# Fitting a minibinder to the helices of MntR

The binder covers a largely hydrophobic surface on MntR, a transcriptional regulator from Spirochaetales. Helices and short loops present leucines, methionines and aromatic rings there, with charged residues among them. The 94-residue binder lays its second helix across this surface, with its first helix alongside.

Target sequence: MKNKPTQTVEDYLKSLLRLSDFDEELFVPMGTLARYLNLTAGTITTMVKRFVEDGWIEYQSRKGCRLTEKGLTLALQQQRKHRLIEHFLTNTLMMDVDDVHHEAEVLEHALSDKVLAYMDEFLGYPEKDPHGQPIFRSVGEYRSYKQA

Starting binder: MEAPPRGSAFLLLPDGDLIVIRAGSDREEAREFIKEVKEVLSDEEFYEFLFLLIELAAAYAENGSFEEALAALSPSPREFLARVARRLARRRRR

In silico complex, binder last:
């Protein structure tokens, strides 16, 4: 793998970001991650070993996984793609908010960074997705966010 | 000349020659358009259609003009849009 993460890496990191619930210090147990991703224990163990080697996550025995700075950056980028696409599908195309999640997951793997940047501009740099979730454009924004 | 509109709706003319991106146009029209397109495409074709609309929105933001965004499309995406338009026209004729 050159410089571009696979869809599998991006999906795992985005999931780990969600499970961490704004607590960067939280280690997410391996079993929790495996159940959330619907993966076997063997599969998740293999993937975690690779992600530690590549610098995306940290692992501690008996605690689980957490994102590195590098991993957090990629996870937030993928989350931003997902949320911007959902915004486009619901607010521009008027698709049902309950139906766009699946389409956004498919589409986020096809978009280049250039297209994403111009789509963000096209939408007027929305602050929230259709579910009311924030759209973070930097690690700094994520860290400064005060959840209600 | 107006600033590029945010959150514009995409419209496909019956002859397939033009997809219009319009901010704040009739939201019901956009909803009905997407429903009609979904009814005439397979799931894979529908994802391709949505991806193309995103690319058009991005091209519009980059170029500032719907005409330039449409002109930037290569022949294959244009041919795909023309097929979508023809299927919609057949459906509308009953």
């Amino acid at each position: 793998m050159k410089n571009k993460p696979t869809q599998t890496v991006e999906d795992y990191l985005k999931s780990l970001l969600r499970l961490s619930d704004f607590d960067e210090e939280l280690f997410v147990p391996m079993g929790t991650l495996a159940r959330y991703l619907n993966l076997t224990a063997g599969t998740i163990t293999t993937m975690v070993k690779r992600f530690v080697e590549d610098g995306w996550i940290e692992y501690q025995s008996r605690k689980g996984c957490r994102l590195t700075e590098k991993g957090l950056t990629l996870a937030l980028q993928q989350q931003r793609k997902h949320r911007l696409i959902e915004h486009f599908l619901t607010n521009t195309l008027m698709m049902d908010v309950d139906d766009v999640h699946h389409e956004a997951e498919v589409l986020e793997h096809a978009l280049s960074d250039k297209v994403l940047a111009y789509m963000d501009e096209f939408l007027g740099y929305p602050e929230k997705d259709p579910h009311g979730q924030p759209i973070f454009r930097s690690v700094g924004e994520y860290r400064s966010y005060k959840q209600a | 000349m107006e600033a590029p509109p945010r959150g514009s709706a995409f419209l496909l003319l019956p002859d397939g020659d033009l997809i219009v991106i319009r901010a704040g146009s009739d939201r019901e029209e956009a909803r009905e358009f997407i429903k009609e397109v979904k009814e005439v495409l397979s799931d894979e074709e529908f994802y391709e259609f949505l991806f193309l609309l995103i690319e058009l929105a991005a091209a519009y933001a980059e170029n500032g003009s719907f005409e330039e965004a449409l002109a930037a499309l290569s022949p294959s995406p244009r041919e795909f849009l023309a097929r979508v338009a023809r299927r919609l026209a057949r459906r509308r004729r009953r």

All structures and outcomes here are computed predictions, untested by experiment. Each candidate makes several changes to the current lead, which is initially the starting binder. Residues belong to the binder unless marked as the target's.

## S8A, F10M and I34T

Problem: Loop residue S8 grazes target T92 and F122, F10 has no steady contact, and I34 rests on target L93 and M95. Do these changes hurt or help predicted binding?

Solution: Neither, so the lead stays. A8 grazes only target F122, and M10 remains uninvolved. T34 keeps target M95 and hydrogen-bonds to the target's L93 backbone, perhaps offsetting lost packing.

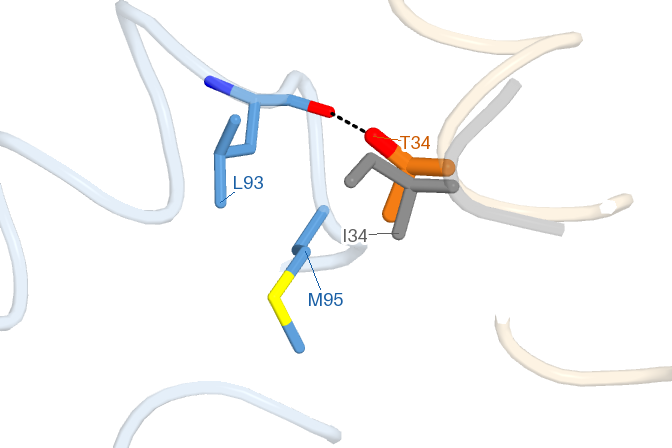
I34T beside target L93 and M95, with the old side chain gray, the new one orange and target residues blue. These views use one predicted model apiece and draw its polar contacts as dashes; a bond that most other predictions lack is treated as absent in the text.

## S8A, A30E and F51L

Problem: Alongside S8A, this candidate replaces A30, which touches target M94, and F51, which covers target L107, A110 and L111. Is it predicted to bind worse than the current lead?

Solution: No, it is about equivalent, and the lead stays. E30 only brushes target L93 and M94, while L51 keeps just target A110. The full phenylalanine ring appears dispensable here.

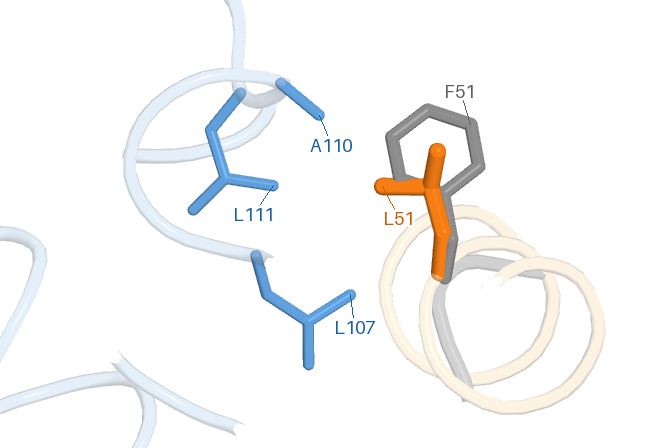
F51L with target L107, A110 and L111.

## S8A, E55Q and Y60F

Problem: S8A now joins two changes in the second helix, where E55 has no steady partner and Y60 lies against target F122. Does predicted binding rise?

Solution: Yes, and this becomes the current lead. F60 keeps target F122, while A8 and Q55 make no lasting contact. Shedding a hydroxyl or a charge might suit this greasy surface, but the contacts don't explain the gain.

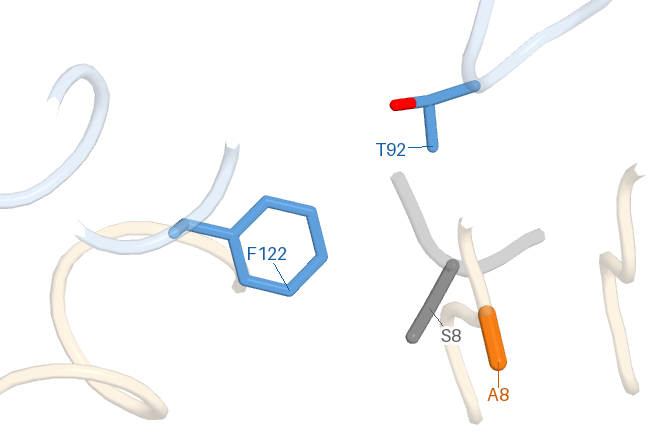
S8A near target T92 and F122.

## S25V, E32R and Y47L

Problem: S25 and E32 make no steady contact. Y47 hydrogen-bonds to target H102 and lies across target E103 and V106. Do the changes hurt or help in the model?

Solution: They hurt badly. L47 retains only target V106, and the binder shifts. Losing tyrosine's reach and hydroxyl is the likeliest cause, since the other two positions still lack contacts.

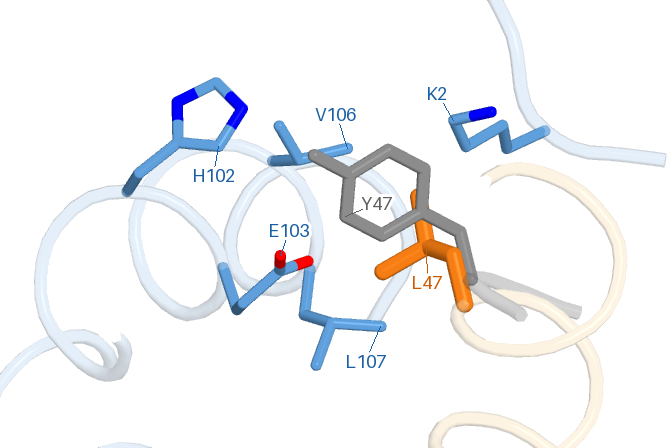
Y47L with target H102, E103 and V106.

## L53M, A57Y and A61M

Problem: In the second helix, L53 meets target F88 and L93, A57 meets target F88 and F122, and A61 meets target Y118, E121 and F122. Is this candidate's predicted binding worse?

Solution: Yes, far worse. Y57 adds target T92 and M61 keeps its partners, but M53 loses target F88 and I54 loses target I85. Bulk in place of the alanines may prop the helix away.

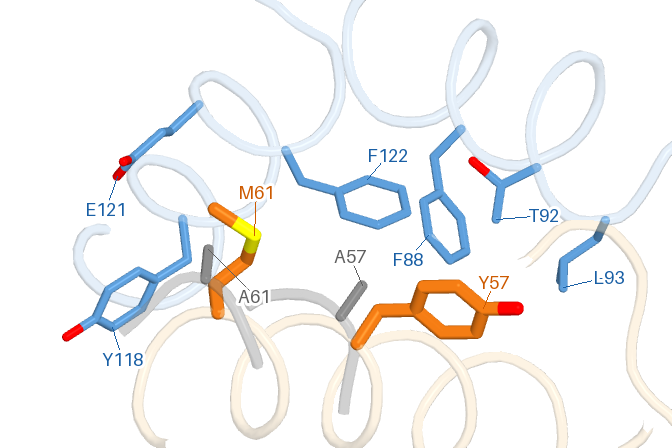
A61M and A57Y among target F88, Y118, E121 and F122.

## A8I, A30D and A61F

Problem: A8 has no steady contact, A30 touches target M94, and A61 sits against target Y118, E121 and F122. Does predicted binding rise?

Solution: No, it falls steeply, and no reliable binding arrangement emerges. Crowding at 61 or aspartate's poor helix propensity could contribute, but there are no dependable contacts to check.

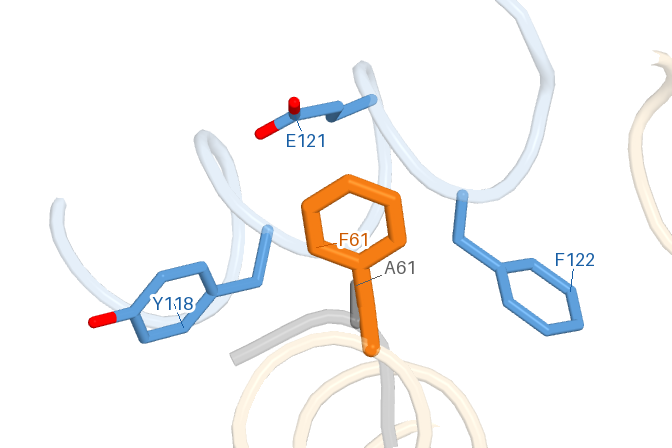
A61F with target Y118, E121 and F122.

## A30V, F51I and A61Y

Problem: The old residues touch target M94 (A30), target L107, A110 and L111 (F51), and target Y118, E121 and F122 (A61). Do the replacements hurt or help predicted binding?

Solution: They hurt greatly. V30 adds target L93 and I51 drops target L111. Y61 hydrogen-bonds to target E121 but leaves target F122. Both L53 and A57 lose target F88, suggesting a poorly seated helix.

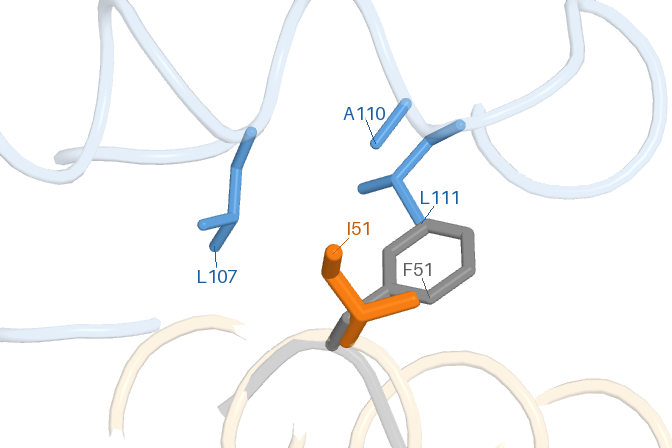
F51I with target L107, A110 and L111.

## A30E, E44D and A57S

Problem: A30 touches target M94, E44 has no steady partner, and A57 nestles against target F88 and F122. Is this candidate predicted to bind worse?

Solution: Yes, much worse, though each position keeps the same contacts. A30E was tolerated earlier, so suspicion falls on S57, a hydroxyl between aromatic rings. Serine and aspartate may also weaken the helix.

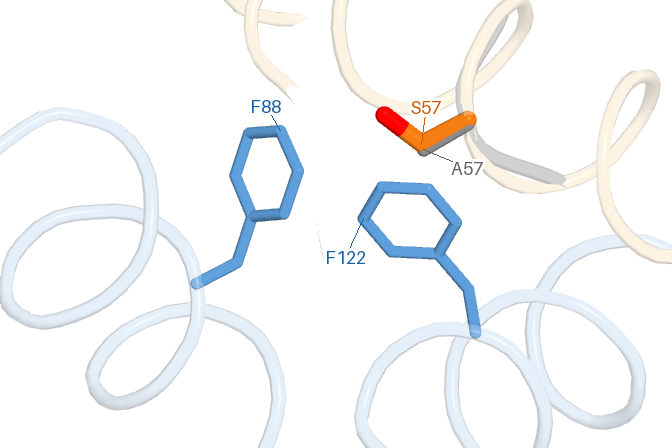
A57S beside target F88 and F122.

## R27D, F51Y and E62S

Problem: R27 leans on target M94, and F51 on target L107, A110 and L111. E62 touches target Y118 and forms a salt bridge with target K114. Does predicted binding rise?

Solution: No, it falls. D27 keeps target M94, Y51 loses target L107, and S62 keeps target Y118 without the salt bridge. That missing charge pair is a plausible contributor.

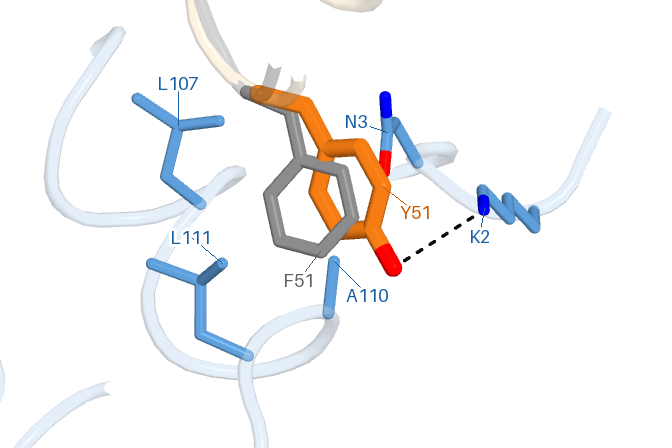
F51Y with target L107, A110 and L111.

## A9P, L18K and R27K

Problem: Loop residue A9 brushes target T92, L18 has no steady contact, and R27 leans on target M94. Do these changes hurt or help predicted binding?

Solution: They help, giving a new current lead. P9 brushes target N91 and T92, K18 stays uninvolved, and K27 keeps target M94. Nearby, R6 reaches target G124, G7 makes backbone hydrogen bonds to target T92 and F122, and F10 now packs against the target. Proline may stiffen the loop into a useful shape, though its effect isn't isolated.

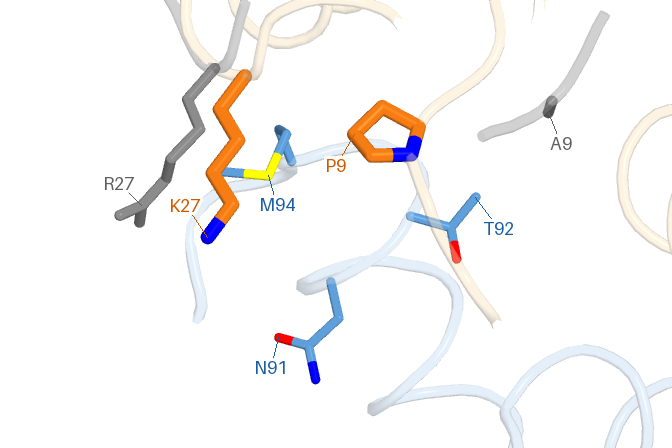
R27K and A9P with target N91, T92 and M94.

## A8W, I34W and A61H

Problem: A8 now grazes target T92 and F122, I34 rests on target L93 and M95, and A61 on target Y118, E121 and F122. Is this candidate's predicted binding worse?

Solution: Yes, it is worse. W8 grazes only target T92. W34 and H61 gain hydrogen bonds to the target's L93 backbone and E121, respectively. However, H61 loses target F122, and K27 and R31 lose target M94, so the added bulk probably disturbs the fit.

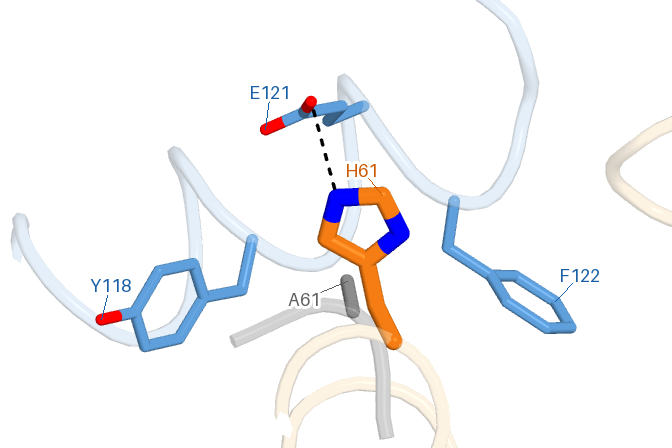
A61H with target Y118, E121 and F122.

## Q55W, A57S and A61K

Problem: Q55 skims target V115, while A57 and A61 flank target F122. Does predicted binding rise?

Solution: No, it drops sharply. W55 and S57 keep their predecessors' contacts. K61 forms a salt bridge with target E121 but loses target F122. The charge pair apparently cannot make up for replacing both alanines.

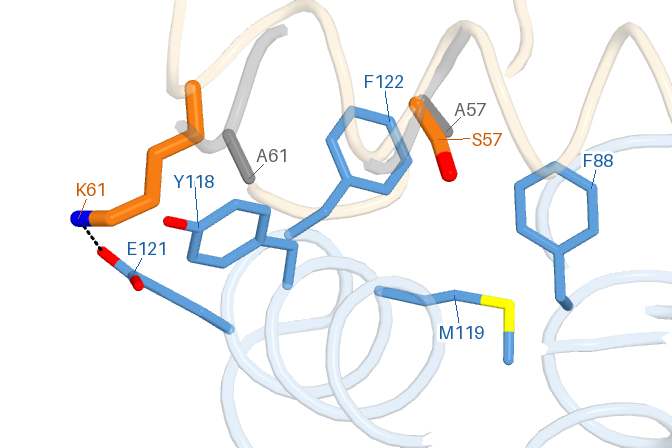
A61K and A57S with target F88, Y118, E121 and F122.

## I34T, A89E and R90A

Problem: I34 rests on target L93 and M95, while A89 and R90, in the last helix, have no steady contact. Do the changes hurt or help in the model?

Solution: Neither, and the lead stays. T34 keeps both partners and again hydrogen-bonds to the target's L93 backbone, so threonine seems a fair substitute. The other two positions remain uninvolved.

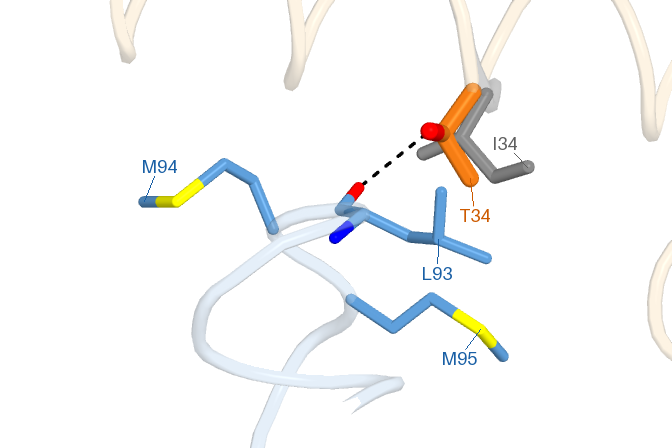
I34T with target L93, M94 and M95.

## G7A, F10H and A61L

Problem: G7's backbone hydrogen-bonds to target T92 and F122, F10 covers target F88, T92 and F122, and A61 meets target Y118, E121 and F122. Is this candidate predicted to bind worse?

Solution: Yes, far worse. L61 keeps its partners, but A7 loses both hydrogen bonds, H10 disengages, and R6 leaves target G124. The loop may need glycine's flexibility, and L61 may add crowding.

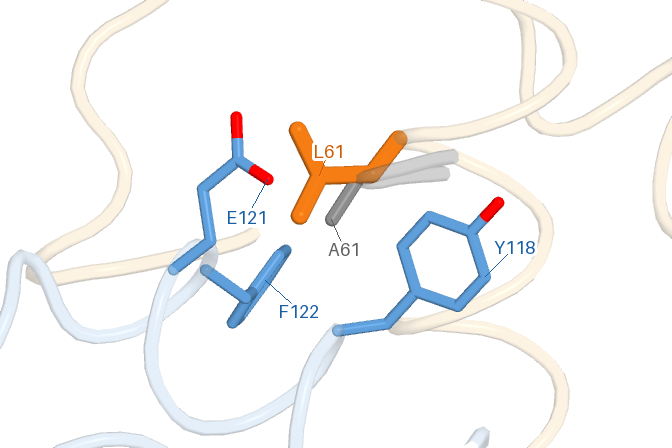
A61L with target Y118, E121 and F122.

## P9E, L53W and E62F

Problem: P9 brushes target N91 and T92, L53 meets target F88 and L93, and E62 pairs with target K114 while touching target Y118. Does predicted binding rise?

Solution: No, it falls a long way. W53 keeps its partners, but F62 loses the salt bridge and E9 makes no steady contact. R6 and G7 also let go, consistent with proline organizing the loop.

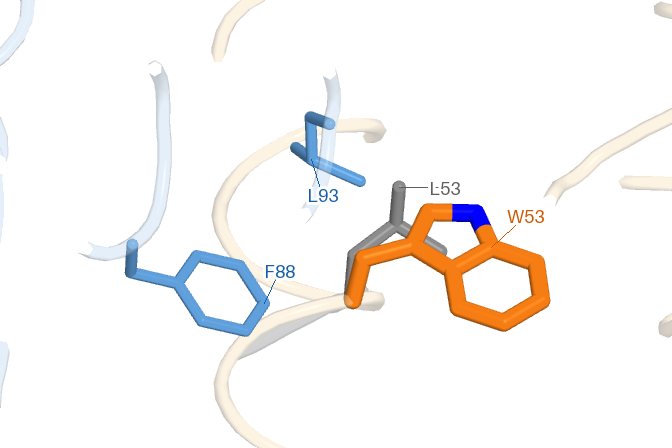
L53W against target F88 and L93.

## F10L, I54P and F66T

Problem: F10 covers target F88, T92 and F122, I54 sits among target F88, L111 and M119, and F66 grazes target F122. Do the changes hurt or help predicted binding?

Solution: They hurt severely, and the model cannot place the binder with confidence. Proline at 54 probably disrupts the main binding helix, though losing two phenylalanines may matter too.

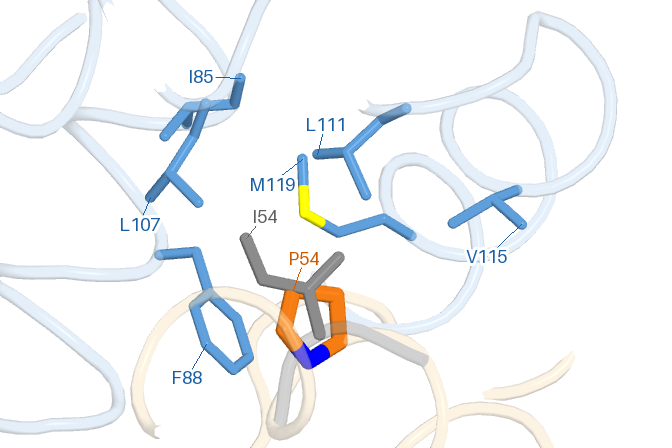
I54P, with the variant overlaid on the earlier design's pose, among target F88, L111 and M119.

## What MntR wants from a binder

The best design carries S8A, E55Q and Y60F, followed by A9P, L18K and R27K. It is predicted to bind better than the start, with a confidently modelled interface.

Final binder: MEAPPRGAPFLLLPDGDKIVIRAGSDKEEAREFIKEVKEVLSDEEFYEFLFLLIQLAAAFAENGSFEEALAALSPSPREFLARVARRLARRRRR

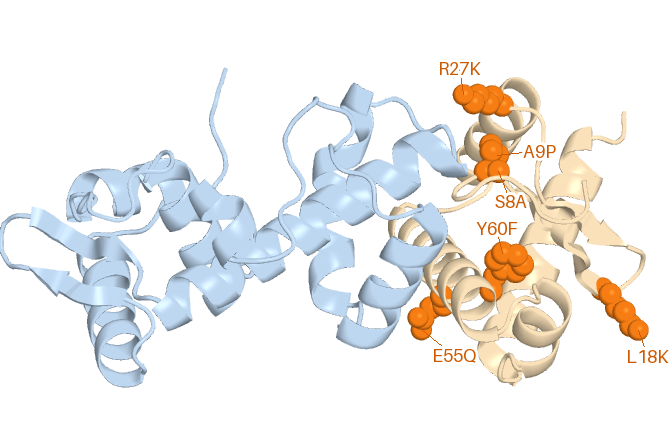
The final complex, with the target pale blue, the binder pale orange and side chains that differ from the start as orange spheres.

Because changes came in groups, preferences at single positions are inferences. The predictions favor a hydrophobic second helix, with L50, L53 and I54 against the patch formed by target F88, L89, L93, L107, L111 and M119. Beside target F122, they favor alanine at 57 and 61: every candidate replacing either does worse.

At the edges, the predictions favor tyrosine at 47 for target H102 and glutamate at 62 for target K114. Near target T92 and F122, they favor G7 and P9 to shape the loop, with a phenylalanine at 10. Position 34 tolerates threonine, and 51 tolerates leucine.

The things to avoid, by these predictions, are bulk or polarity at 57 and 61, proline in the middle of the binding helix, and new polar contacts that come at the cost of close packing.